Side-chain substitutions in a minibinder against an SCP2 domain protein

A phenylalanine set among methionines marks the binding site on this target, an SCP2 domain-containing protein from Gammaproteobacteria. Facing it is a minibinder of 94 residues. All structures and binding effects here are computed predictions, so experiments might show otherwise.

Target sequence: MSVEKIFEKLEQSFNAEAAQGLDLVFQFNIEDDKTYHLVINDGTCKLHEGAHDDPSVTLIMNSETLEEVVSGETDGMQAFMAGQLRAEGDMMLATKLGDLFKMG

Starting binder sequence: GREFERLKRFFLSERNREYVSRESGELRRFLDRISRLRSLDSLARFFVENPELAFVLVASLASYYRENGREDELEENRERFKALYDRYAEFRNQ

Computed backbone of the complex, before any changes:
Amino acid sequence: MSVEKIFEKLEQSFNAEAAQGLDLVFQFNIEDDKTYHLVINDGTCKLHEGAHDDPSVTLIMNSETLEEVVSGETDGMQAFMAGQLRAEGDMMLATKLGDLFKMG
Amino acid sequence: GREFERLKRFFLSERNREYVSRESGELRRFLDRISRLRSLDSLARFFVENPELAFVLVASLASYYRENGREDELEENRERFKALYDRYAEFRNQ
């Protein structure tokens, strides 16, 4: 599945109820593709291509790791332990991804 | 066992304690509780009981080591991390 379609699928899986009161930007630097970001504003989610000026947290991985984590083939903790996934910014906010989007 | 003690020494190294203390007092206290654990199973159960802090600890250390050119030290512990993850996943599914 292409990287763009993976992010479209994530956007479609968005849990608006879980996002109430949140104002966050998740950035994804896909090392062998493009950078994407998801803007979460009080129960809404919008996918954008490119880097954001001030993301809350940035996740760095290649496209293979992205597909494995989103499909549930690889757990996010496992990917971090193996060095396949990295993060910058507010790591506690990264823990919210599983609540906001269907992974696996 | 010997592999568990090496993994524990990795987490509790002076470098990691210092870094974690700068990032979060809660994360520092979480790391300090690891010092009392005596087996891989107890560490895995501790992670299952505290999943957000376990994730943040692992994510923060992985990023810290990469940014400082120390990814080889993570790789040295690769099999120990895999063993921890396998027990974590097993207990999580019970």

That phenylalanine is target Phe80, which shares a helix with Met77 and Met81, while Met91, Met92 and Thr95 form a second helical patch. The binder's fifth helix crosses both and reaches the target strand from Arg86 to Glu88. Its sixth helix lies along target Asp75, Met77, Gln78 and Met81. Every substitution is made in the binder, on the current lead, meaning the best design so far.

Design 1. Phe55Leu and Ala59Ile alter the fifth helix, where Phe55 rests against target Met77, Phe80, Ala94 and Thr95, and Ala59 against Phe80. Predicted affinity is about unchanged, so the starting design remains the current lead. Leu55 gives up target Ala94 and Ile59 adds Met91, while binder Val56 loses Met91 and binder Ala62 loses Phe80. The hydrophobic packing seems merely redistributed.

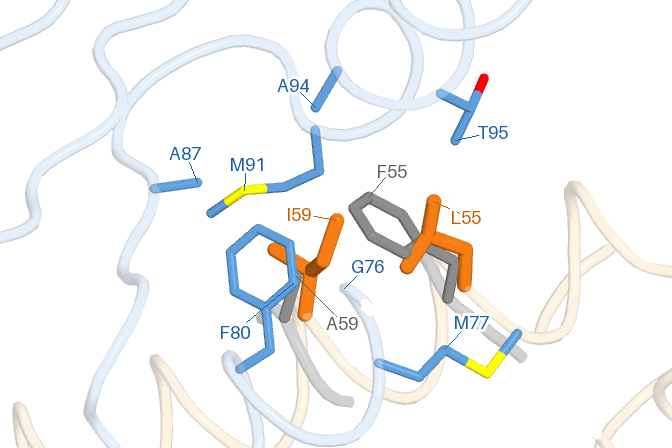
Phe55Leu and Ala59Ile, with old side chains in gray, new ones in orange, and target residues including Met77, Phe80 and Met91 in blue. Each close-up shows one of several predicted models, with close polar atoms joined by dashes; only those that persist from model to model count as bonds in the text.

Design 2. Pro51Met replaces a residue with no persistent target contact, and Val58Ile enlarges one that meets target Met77, Phe80 and Met81. The pair is predicted to bind about as well as the current lead and is not kept. Met51 only grazes Met77, Ile58 loses that methionine, and binder Glu52 leaves target Thr95. The extra bulk apparently buys no useful packing.

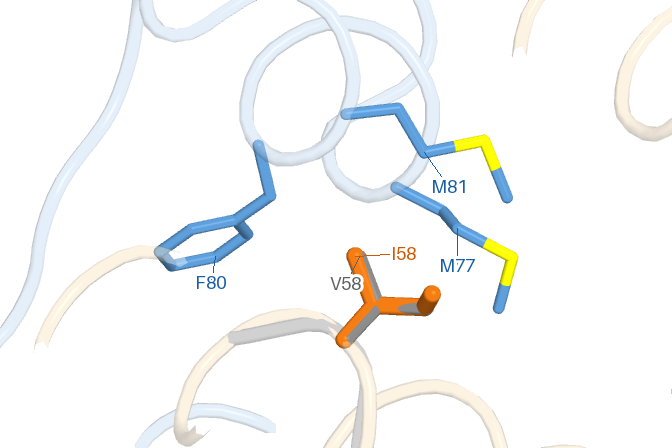
Val58Ile beside target Met77, Phe80 and Met81.

Design 3. Ala59Pro changes the alanine on target Phe80, and Ser63Thr changes the serine that hydrogen-bonds to the backbone of target Ala87. Predicted affinity decreases sharply. The binder can no longer be placed reliably, so there are no new contacts to read. Proline lacks the amide hydrogen needed within a helix, which makes it the likelier culprit, though the threonine may contribute.

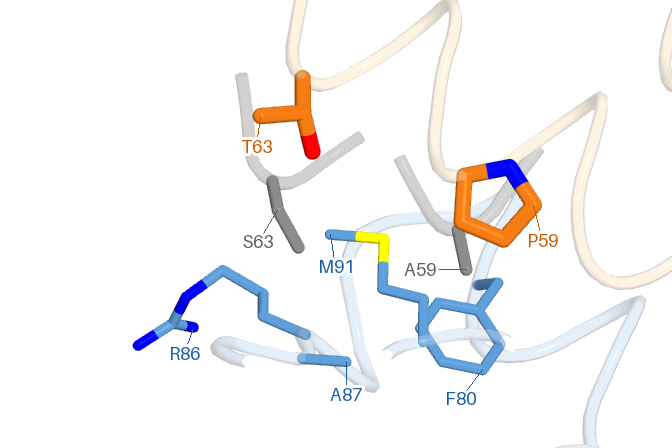
Ala59Pro and Ser63Thr with target Phe80, Arg86, Ala87 and Met91.

Design 4. Pro51Gly, at a position without a lasting target contact, accompanies Ala59Val, opposite target Phe80. This design is predicted to bind worse, and its position on the target is uncertain. Glycine may loosen the fifth helix, and valine is a poorer helix former than alanine. Branching at 59 cannot be the whole explanation, since isoleucine is tolerated in design 1.

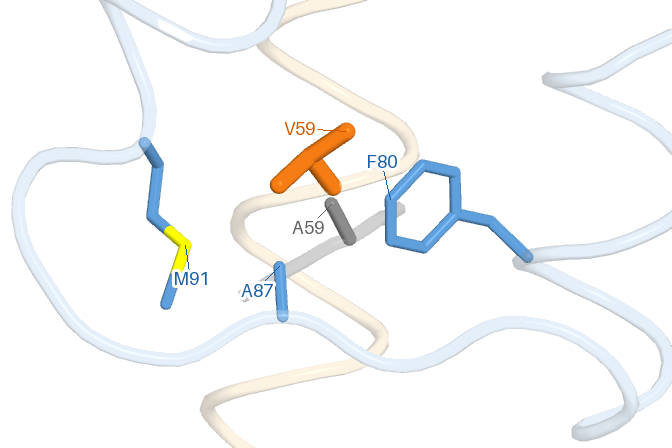
Ala59Val near target Phe80, Ala87 and Met91.

Design 5. Ala54Lys lengthens a residue that just brushes target Met77, while Phe81Tyr adds a hydroxyl to the sixth-helix ring lying on target Met81. Together they are computed to be strongly unfavorable. No dependable arrangement of the complex emerges. Burying either a charge or a hydroxyl among methionines could be costly, but the two effects cannot be separated.

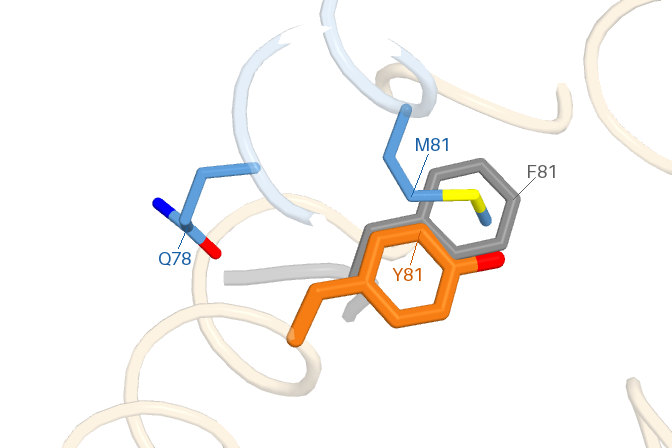
Binder Phe81Tyr with target Gln78 and Met81.

Design 6. Val56Ile and Ser60Phe add bulk where Val56 contacts target Met91 and Met92 and Ser60 scarcely reaches Met91. Predicted affinity is lower than for the current lead. Crowding against these methionines is plausible, although the modelled complex is too uncertain to show it.

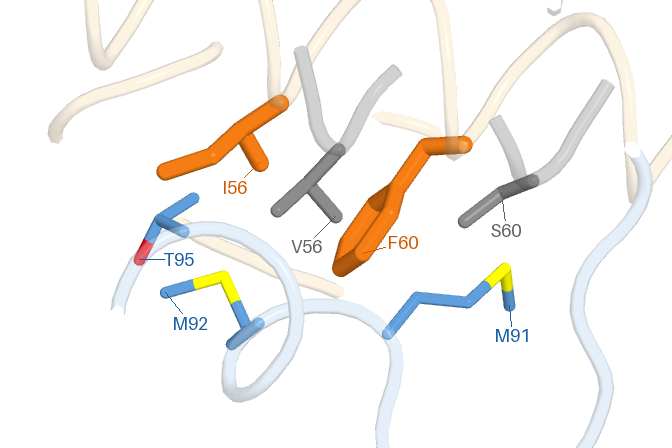
Val56Ile and Ser60Phe facing target Met91, Met92 and Thr95.

Design 7. Val56Ala trims the side chain on target Met91 and Met92, and Ser63His puts a ring in place of the serine bonded to the target's Ala87 backbone. The pair is predicted to destabilize the complex. With no trustworthy geometry, lost packing and a broken hydrogen bond are only candidate explanations.

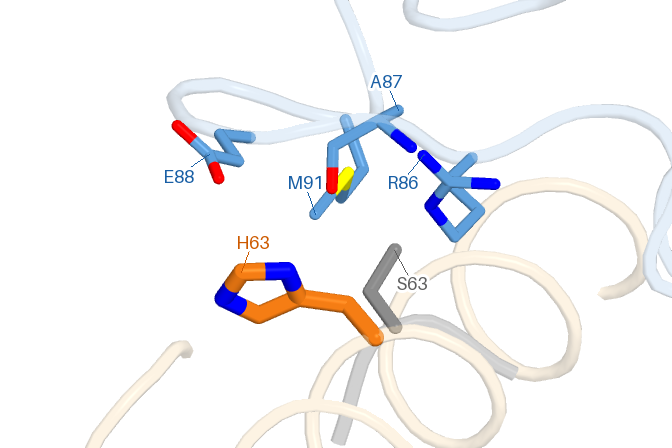
Ser63His alongside target Arg86, Ala87, Glu88 and Met91.

Design 8. Phe55Met exchanges the ring on target Met77, Phe80, Ala94 and Thr95 for a flexible chain, and Ala59Pro replaces the alanine on Phe80. The result is predicted to bind much worse, with no well-defined binding mode. It shares Pro59 with design 3, which points toward a disrupted helix and says little about the methionine.

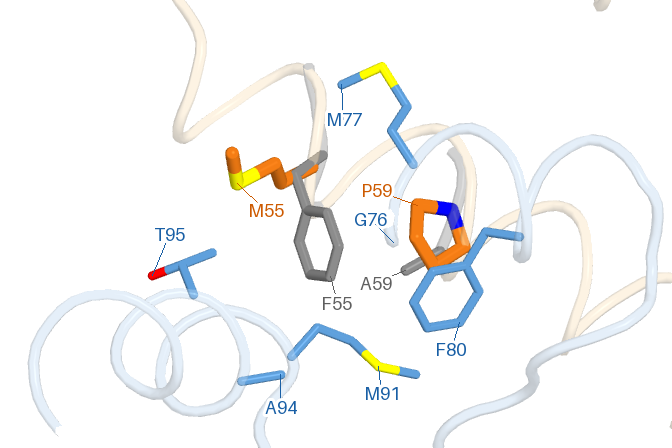
Phe55Met and Ala59Pro laid onto the earlier design's pose, with target Met77, Phe80, Met91 and Thr95.

Design 9. Ala54Val and Ala59Leu enlarge two alanines, the first skimming target Met77 and the second seated on Phe80. Predicted affinity decreases greatly, and the binder's placement is unresolved. Either site may be short of room. The isoleucine tolerated at 59 in design 1 comes with a smaller residue at 55, which might matter.

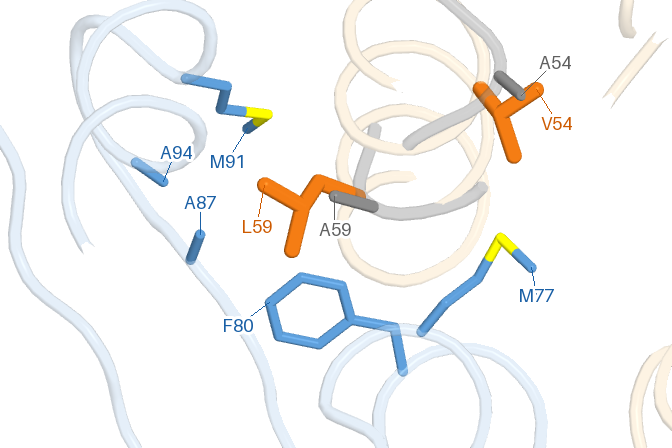
Ala54Val and Ala59Leu among target Met77, Phe80, Ala87 and Met91.

Design 10. Phe55Met again replaces the ring between target Met77, Phe80, Ala94 and Thr95, now with Arg78Gln, at a sixth-helix position lacking a stable target contact. Predicted affinity increases, and this becomes the current lead. Met55 trades target Ala94 for Gly76. Binder Gln78 hydrogen-bonds to the backbone of target Met81 and touches Ala82, while binder Tyr85 gains target Met77. The new hydrogen bond and the more adaptable side chain at 55 could both help.

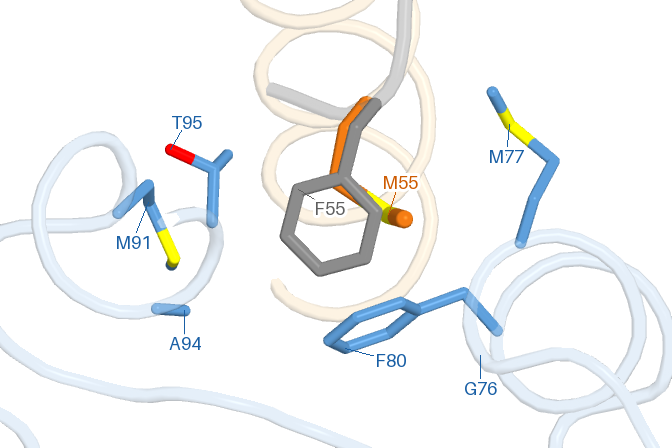
Phe55Met surrounded by target Gly76, Met77, Phe80, Ala94 and Thr95.

Design 11. Asn16Ser lies in the second helix, with no regular target contact, and Arg66Tyr replaces an arginine pressed against the similarly charged target Arg86. The design is predicted to bind better, and both substitutions are carried forward. Tyr66 keeps the Arg86 contact and binder Ser63 now shares it, although binder Tyr85 loses target Met77. Ser16 stays unengaged, so relief of charge repulsion is the likelier cause.

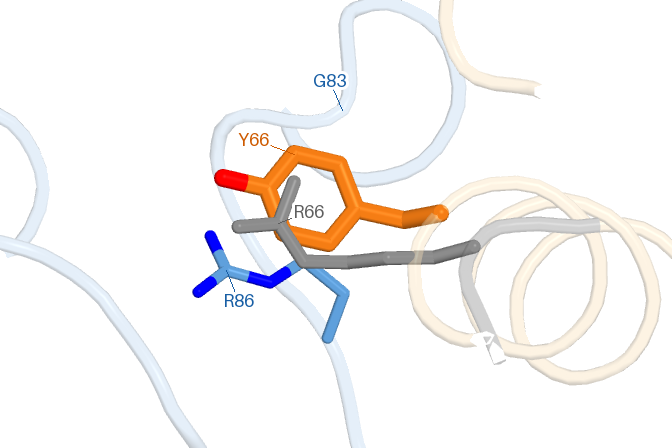
Arg66Tyr next to target Gly83 and Arg86.

Design 12. Gly1Asp changes the binder's first residue, which has no settled target contact, and Met55Asn changes the side chain against target Met77, Phe80 and Thr95. The combination is computed to be unfavorable. Asp1 finds no partner, and Asn55 retains only Thr95. A short polar amide probably cannot cover the hydrophobic surface that phenylalanine, leucine and methionine all reach.

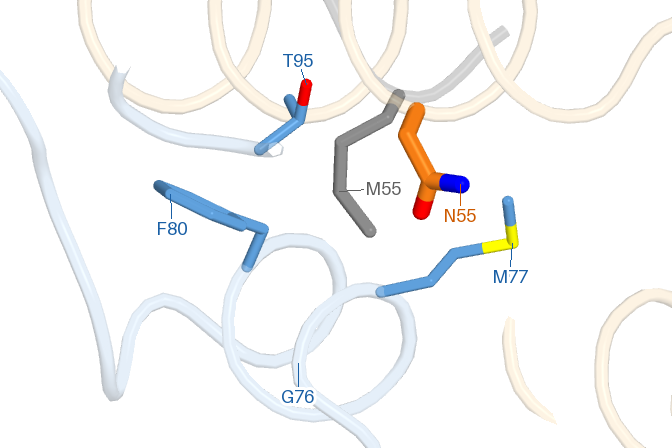
Met55Asn with target Gly76, Met77, Phe80 and Thr95.

Design 13. Ala62Phe enlarges an alanine touching target Phe80, and Tyr66Gln replaces the ring on target Arg86. Predicted affinity is much higher, making this the current lead. Phe62 spans target Phe80 and Met81, while Gln66 stays on Arg86 and remains uncharged. Binder Tyr85 regains target Met77 as binder Phe47 loses it, and binder Gln78 leaves target Ala82. Added hydrophobic burial by Phe62 is the natural reading, although its share is not isolated.

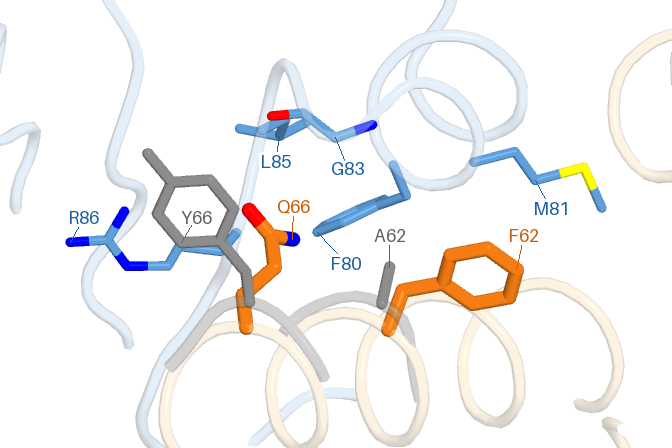
Ala62Phe and Tyr66Gln opposite target Phe80, Met81 and Arg86.

Design 14. Phe62Leu removes the ring on target Phe80 and Met81. Tyr85Ile removes one that hydrogen-bonds to target Asp75 and lies against target Asp75, Met77 and Gln78. The pair is predicted to destabilize the complex severely. Leu62 hardly reaches Phe80, Ile85 shifts to target Met81 and Ala82, and binder Gln78 loses its hydrogen bond. Binder Tyr88 picks up target Asp75, Gln78 and Met81, seemingly too little to replace the two rings.

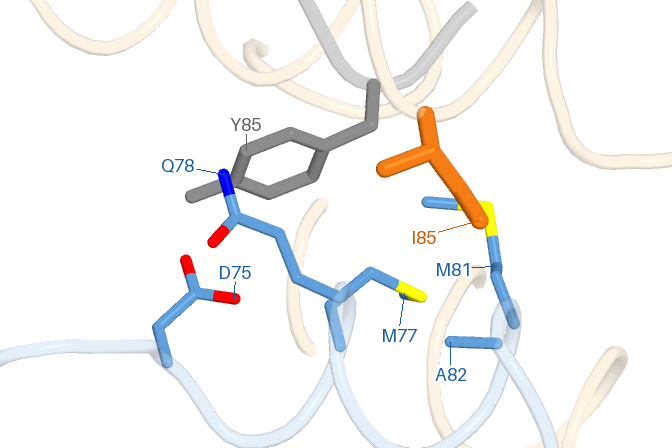
Tyr85Ile with target Asp75, Met77, Gln78, Met81 and Ala82.

Design 15. Glu52Gln and Ala54Gln affect marginal contacts, with Glu52 grazing target Met92 and Thr95, and Ala54 grazing Met77. This design is predicted to bind worse. Both glutamines keep the same faint contacts, binder Phe47 gains Met77, and binder Gln66 adds target Gly83 and a hydrogen bond to the Leu85 backbone. These contacts do not explain the loss.

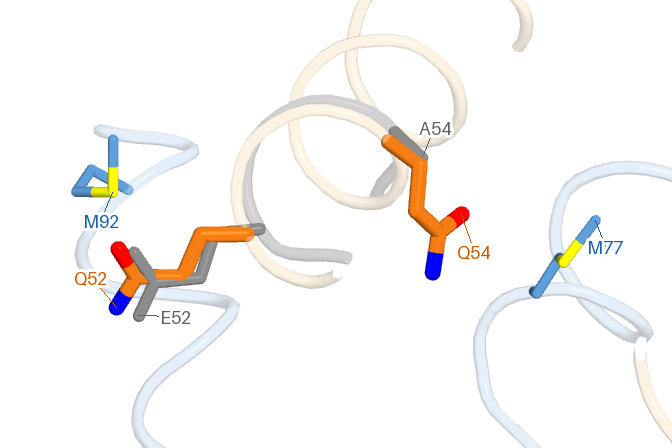
Glu52Gln and Ala54Gln near target Met77 and Met92.

Design 16. Ala54Ile enlarges the residue at the edge of target Met77, while Val56Ala shrinks the one on target Met91 and Met92. Predicted affinity is far lower. Ile54 now sits against Met77, Ala56 still meets both its methionines, and binder Gln66 gains target Gly83, but binder Leu84 loses target Met81. Thinner packing at 56 or helices displaced by Ile54 might be responsible, though the contacts hardly account for so large a change.

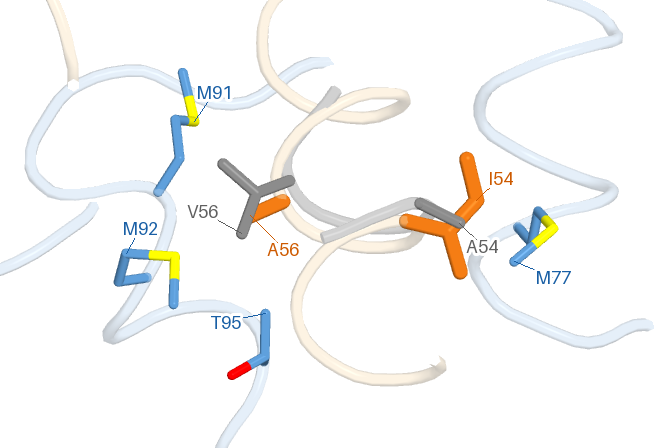
Ala54Ile and Val56Ala with target Met77, Met91, Met92 and Thr95.

Design 17. Val58Leu reshapes the residue against target Met77, Phe80 and Met81, and Phe62Leu replaces the ring over the latter two. The substitutions are computed to be highly unfavorable. Leu58 loses Phe80, and Leu62 makes only glancing contact with Phe80 and Met81. Binder Ala59 gains target Met91, and binder Gln66 bonds to the backbone of target Gly83. As in design 14, uncovering Phe80 is a likely cost.

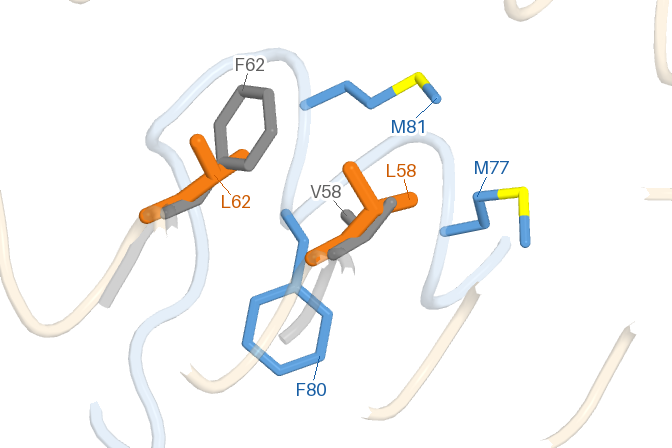
Val58Leu and Phe62Leu beside target Met77, Phe80 and Met81.

The best overall is design 13, which is predicted to bind much better than the start and has a confidently modelled interface. Relative to the starting sequence, it carries Asn16Ser, Phe55Met, Ala62Phe, Arg66Gln and Arg78Gln.

Final binder sequence: GREFERLKRFFLSERSREYVSRESGELRRFLDRISRLRSLDSLARFFVENPELAMVLVASLFSYYQENGREDELEENQERFKALYDRYAEFRNQ

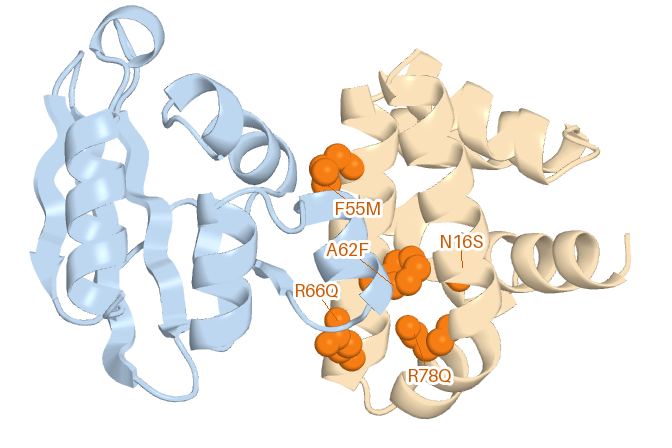
The whole final complex, with the target pale blue, the binder pale orange and side chains that differ from the start as orange spheres.

The predictions favor a closely fitted hydrophobic cover over target Met77, Phe80 and Met81. On the binder's fifth helix, that means a sizeable nonpolar residue such as methionine at 55, valine or isoleucine at 58, and an aromatic ring at 62, with Val56 against target Met91 and Met92. Alanine suffices at 59. Binder Phe47, Phe81, Leu84 and Tyr88 complete the packing around the target's Met77 and Met81.

Around this core, the favored designs make specific polar contacts. Binder Ser63 and Gln78 hydrogen-bond to the target backbone at Ala87 and Met81, respectively, while binder Tyr85 and Arg92 hold target Asp75 through a hydrogen bond and a salt bridge. An uncharged residue at binder position 66 suits target Arg86.

The predictions argue against proline at 59, a short polar residue at 55, leucine in place of the ring at 62, and positive charge at 66. Every design that enlarges binder Ala54 or replaces Val56 or Ser63 is also predicted to bind worse. Because the substitutions all come in pairs, these preferences are inferences, firmest where the same pattern recurs with different partners.